The target is the alpha subunit of archaeal prefoldin: MANEEELNRLAAELQVQQSNGEAIRQQIQAMQSSLLEIGAAMNAVQNLKKVKGDTLVPLGAGVFLSCPKPDPERVVINIGANVMVQKKPEEAVKLLEERQKAIRDAISSAQQDLEQAVSAIDEIKKRANSIAAEEGRNVRPPKE

The starting binder is a nanobody: EVQLVESGGGLVQAGGSLRLSCVASGITVKYAFIAWYRQPPGNERDWVATIEIGSTNYADSVKGRFTVSRDNAKNTLYLQMNSLEPEDTATYYCWDFFADIWGQGTLVTVSS

Every structure and binding outcome here is a computational prediction, not a laboratory measurement.

Is T28L+I53V+G54N (numbered sequentially along the nanobody) bad news for binding?

No, good news: predicted binding rises. In CDR1, L28 keeps threonine's backbone hydrogen bond to target Q27 and also reaches target I24, a plausible hydrophobic gain. In CDR2, V53 meets target A106 as isoleucine did, and N54 grazes target D105. Binder E52 loses its salt bridge to target R99, and binder F33 also leaves that arginine. The three substitutions share the credit and form the template, the best design so far, on which variants are built.

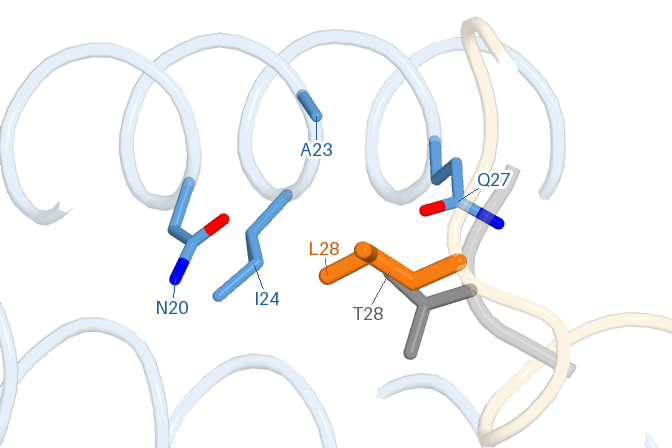
T28L near target A23, I24 and Q27, with the old side chain gray, the new one orange and target residues blue. In every panel, a dashed line is a polar contact in that particular model; the text counts only contacts that most of the models share.

Does E52D+A99F make the nanobody bind better?

Yes, predicted binding goes up. Binder A99 in CDR3 has no steady contact, whereas phenylalanine lies against target Q27 and A30, probably covering more of that helix. D52, like the glutamate before it, only brushes target A102, and binder N54 gains a hydrogen bond to target D105. Both substitutions join the template.

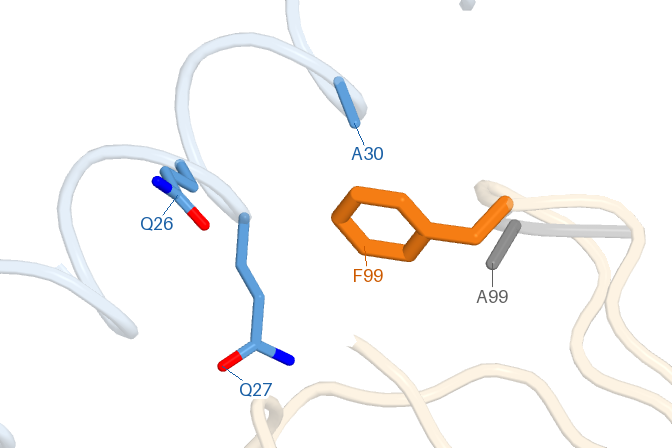
A99F beside target Q26, Q27 and A30.

Is F33I+N54A+F98I better, worse or the same as the template?

About the same, by prediction. I33 retains contact with target A102 and I103, A54 gives up the hydrogen bond to target D105, and I98 holds target A30 and I103 but loses M31 and S34. Gains elsewhere may compensate, including a hydrogen bond from binder Y37 to the backbone of target I79. The template stays.

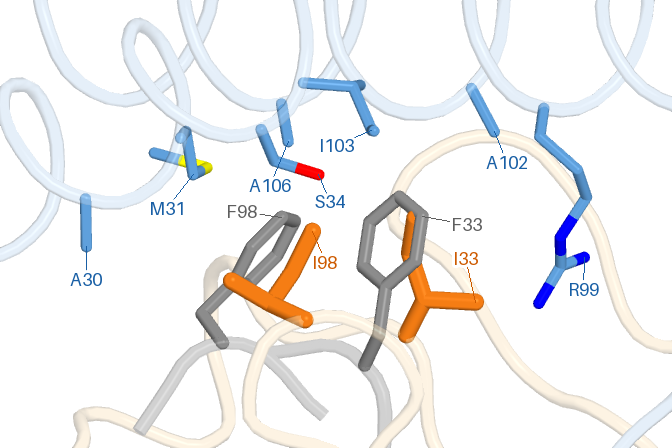
F98I and F33I among target A30, M31, S34, A102 and I103.

Does D52Y+F97H+F99Y improve complementarity with the target?

No, modelled binding worsens greatly. Y52 settles against target A102, but H97 makes only glancing contacts, and Y99 loosens phenylalanine's hold on target Q27 and A30. Binder F33 loses target I103, and binder N54 loses its hydrogen bond. More polar rings in CDR3 may suit this surface poorly, though no substitution is tested alone.

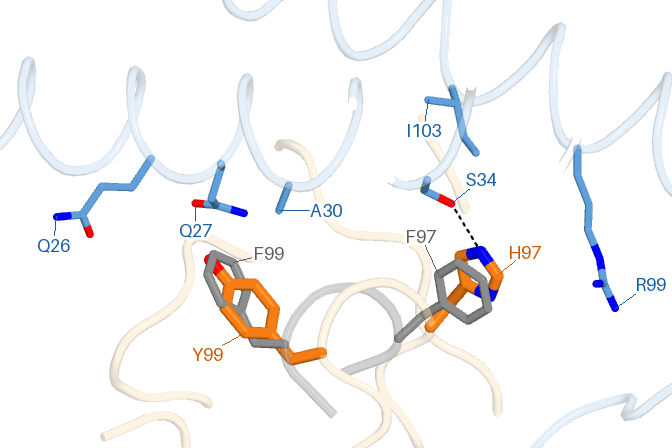
F99Y and F97H near target Q27, A30, S34 and R99.

True or false: Y31F+F99S changes binding very little.

False; predicted binding deteriorates. F31 still rests on target S109, A110 and D113, but without tyrosine's hydroxyl it cannot hydrogen-bond to D113. The small S99 loses the packing against target Q27 and A30. Either loss could account for the decline.

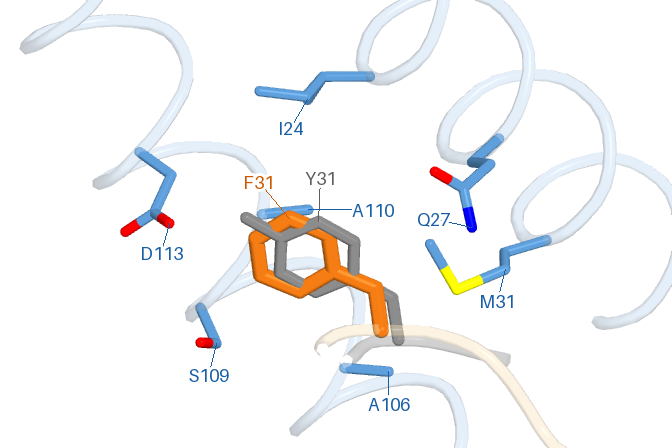
Y31F facing target S109, A110 and D113.

Is L28I+F98M likely to harm binding?

No, it is predicted to be neutral. I28 keeps the backbone hydrogen bond to target Q27 and spreads across A23, I24 and Q27. M98 retains target M31 and S34 but loses A30 and I103. Binder F33 also loses its packing, while binder Y37 gains contacts with target I79 and G80. These hydrophobic exchanges seem to balance, and the template is unchanged.

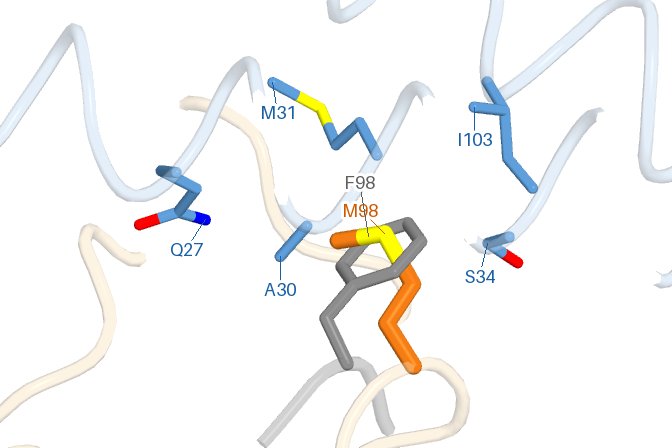
F98M beside target A30, M31, S34 and I103.

Is L28N+A32S+D52S bad news for binding?

Yes, predicted binding suffers badly. N28 preserves the backbone hydrogen bond to target Q27 but loses leucine's contact with target I24. S32 adds a hydrogen bond to target Q27, and S52 gives up a faint contact with target A102. The new polar bond apparently cannot repay the lost hydrophobic packing, although these contacts hardly explain so large a drop.

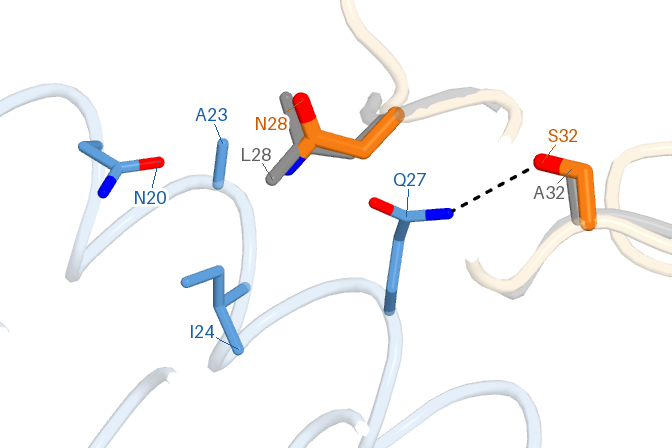
L28N and A32S near target A23, I24 and Q27.

Does Y31R+W95S make the nanobody bind better?

No, it is expected to bind far worse, and it cannot be placed reliably on the target. In the template, Y31 covers target S109, A110 and D113, while W95 lies over target G80 and A81. Removing aromatic rings from two separate patches probably costs too much, even though arginine could in principle pair with target D113.

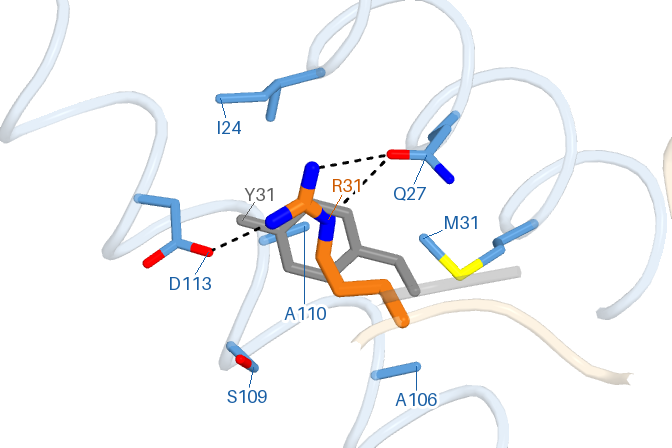
Y31R with target A106, S109, A110 and D113.

Is V53D+W95S+F97T better, worse or the same as the template?

Worse, by prediction. D53 loses valine's contacts with target A102 and A106, small nonpolar residues that offer a carboxylate little. S95 hydrogen-bonds to the backbone of target A81 but no longer covers G80, and T97 only skims target I79 and R99. Hydrogen bonds from binder Y37 to target G80 and from binder N54 to target D105 also disappear. Reduced nonpolar coverage is a likely contributor.

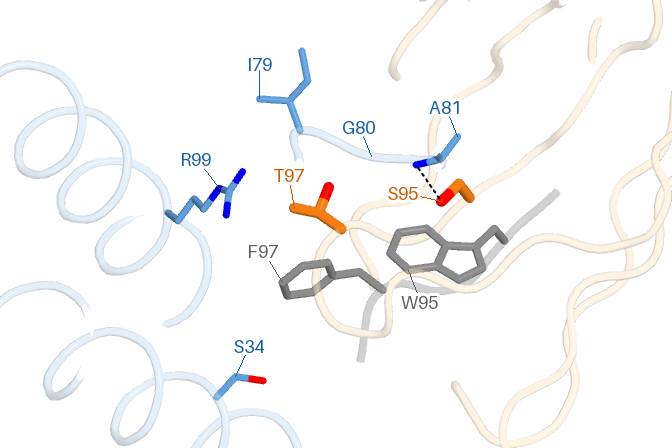
F97T and W95S near target I79, G80, A81 and R99.

Does L28T+F33L improve complementarity with the target?

No, computed binding worsens. Returning to threonine keeps the backbone hydrogen bond to target Q27 but forfeits target I24. L33 finds no steady partner where phenylalanine meets target A102 and I103. Both replacements appear to lack the reach or shape for these helical surfaces.

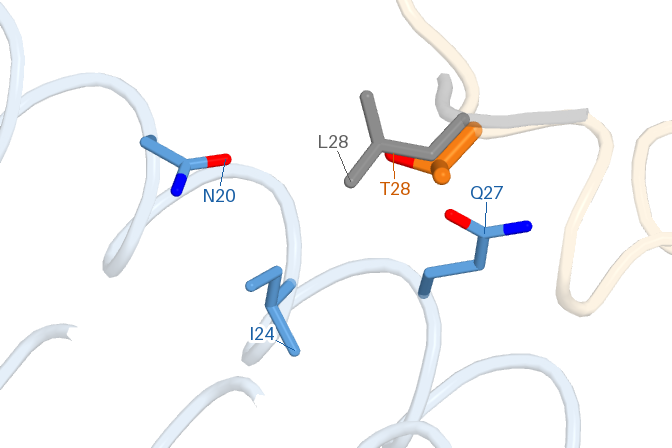
L28T beside target N20, I24 and Q27.

True or false: Y31R+F98E changes binding very little.

False; predicted binding deteriorates sharply, with no dependable bound structure. The template's F98 sits among target A30, M31, S34 and I103, a mostly hydrophobic patch where burying glutamate would probably be costly. The tyrosine that hydrogen-bonds to target D113 goes at the same time, so the two effects cannot be separated.

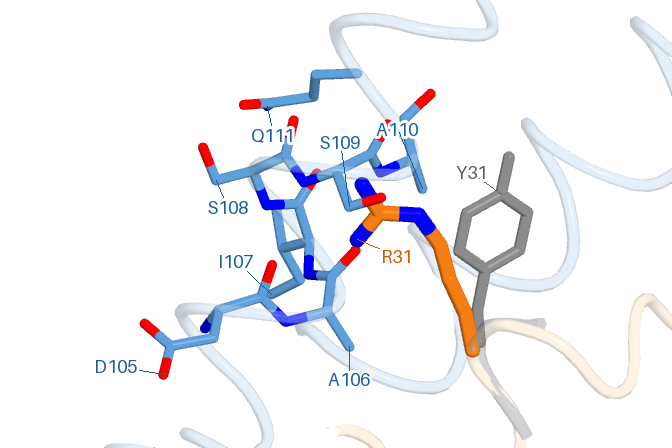
Y31R, with the variant overlaid on the earlier design's pose, near target A106, S109 and A110.

Is Y31N+D52Y+F98Y likely to harm binding?

Yes, the predicted harm is large, and the binding arrangement becomes uncertain. N31 is probably too short to replace tyrosine across target S109, A110 and D113. Y98 would bring a hydroxyl toward nonpolar target M31 and I103, and Y52 would add bulk near target A102. These are inferences from the template's contacts.

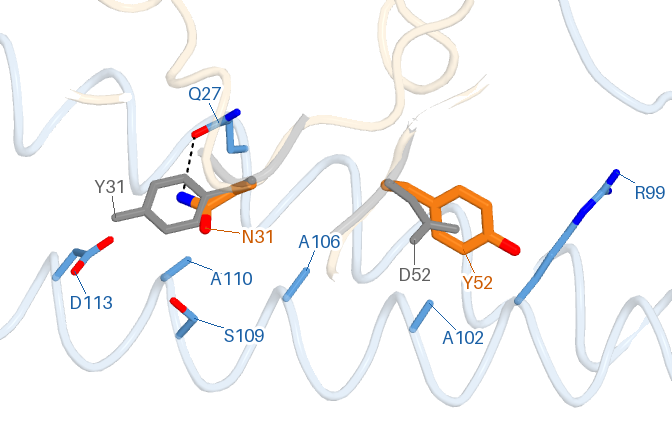
Y31N and D52Y with target A102, S109, A110 and D113.

Is S55G+F97L bad news for binding?

No, good news: predicted binding rises. Binder F97 only grazes target S34, whereas leucine nestles against target R99, whose long side chain offers nonpolar surface as well as charge. Binder Y37 shifts its hydrogen bond from the backbone of target G80 to that of I79 and now lies against G80, although binder F33 loses target I103. Neither serine nor glycine at position 55 makes steady contact, so any benefit there is presumably indirect. Both substitutions enter the template.

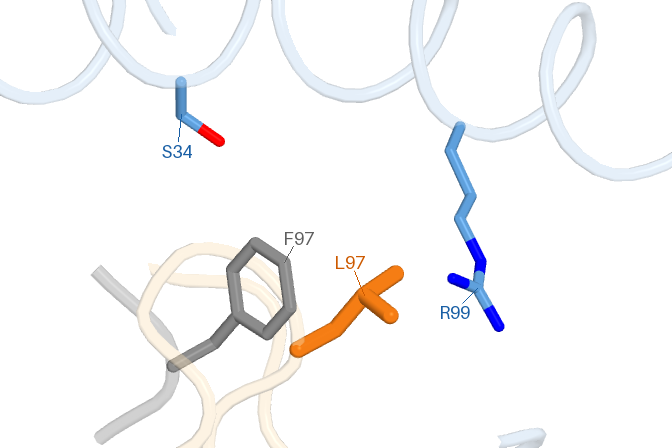
F97L with target S34 and R99.

Does Y31D+N54K make the nanobody bind better?

No, it is predicted to bind far worse, and no trustworthy complex emerges. D31 removes the ring that meets target I24, S109 and A110, and would put a negative charge near target D113, inviting repulsion. K54 replaces the asparagine that hydrogen-bonds to target D105. Any attraction between lysine and that aspartate is apparently insufficient.

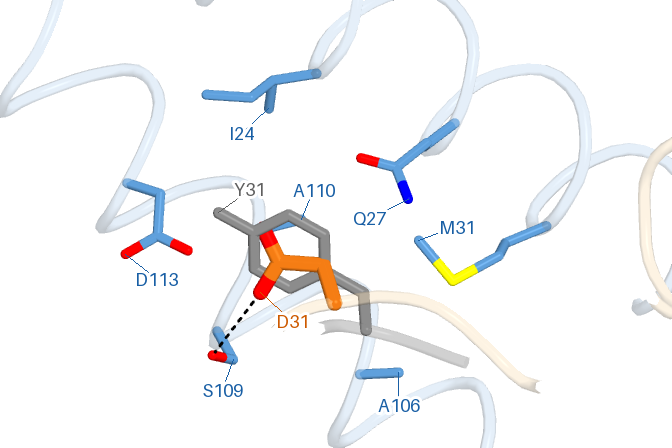
Y31D near target I24, S109, A110 and D113.

Is V53I+W95Y better, worse or the same as the template?

Far worse, by prediction. The local contacts do not explain it: I53 keeps target D105 and A106 and adds S109, while Y95 still covers target G80 and A81. Elsewhere, binder R45 and D100 lose hydrogen bonds to target A81 and N78, respectively, and binder F98 leaves target A106. The pair may subtly change how the nanobody sits, and neither substitution is kept.

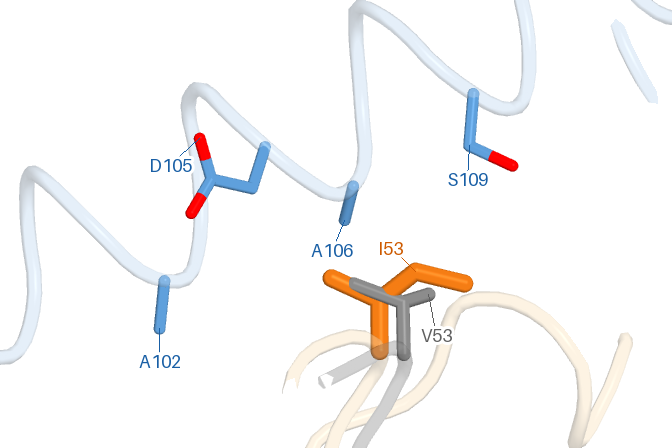
V53I beside target A102, D105, A106 and S109.

The best design overall carries T28L+E52D+I53V+G54N+S55G+F97L+A99F. Its interface is modelled with confidence, and it is predicted to bind far better than the starting nanobody.

Its sequence is: EVQLVESGGGLVQAGGSLRLSCVASGILVKYAFIAWYRQPPGNERDWVATIDVNGTNYADSVKGRFTVSRDNAKNTLYLQMNSLEPEDTATYYCWDLFFDIWGQGTLVTVSS

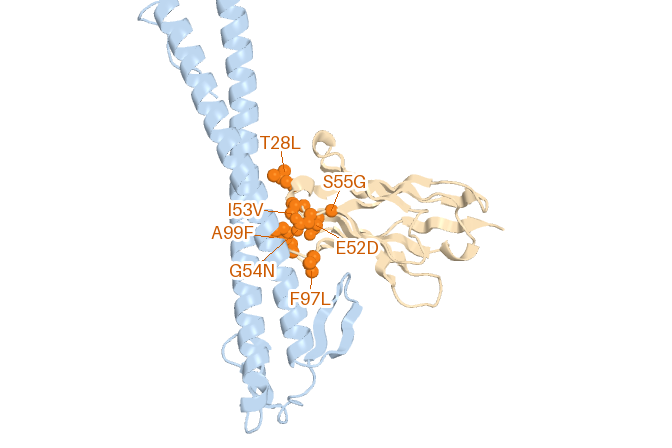
The final complex, with the target pale blue, the binder pale orange and side chains that differ from the start as orange spheres.

The predictions favor hydrophobic coverage of the target's helices, supported by well-placed polar contacts. In CDR1, that means leucine or isoleucine at 28 against target I24, tyrosine at 31 to pack against and hydrogen-bond to target D113, and F33 against target A102. Binder K30, never varied, adds a salt bridge to target D113. In CDR2, the favored design sets V53 on target A106 and N54 beside target D105.

In CDR3, the predictions favor leucine at 97 against target R99, phenylalanine at 99 over target A30, and a hydrophobic residue at 98 near target M31 and I103, where phenylalanine is retained but isoleucine and methionine appear in neutral variants. Tryptophan at 95 covers target G80 and A81, while binder Y37, R45 and D100 hydrogen-bond to the same strand and loop.

The changes to avoid are replacing binder Y31 or W95 and putting polar or charged side chains at binder positions 28, 53 and 97 to 99. Every variant combines substitutions, so each preference for a single position remains an inference.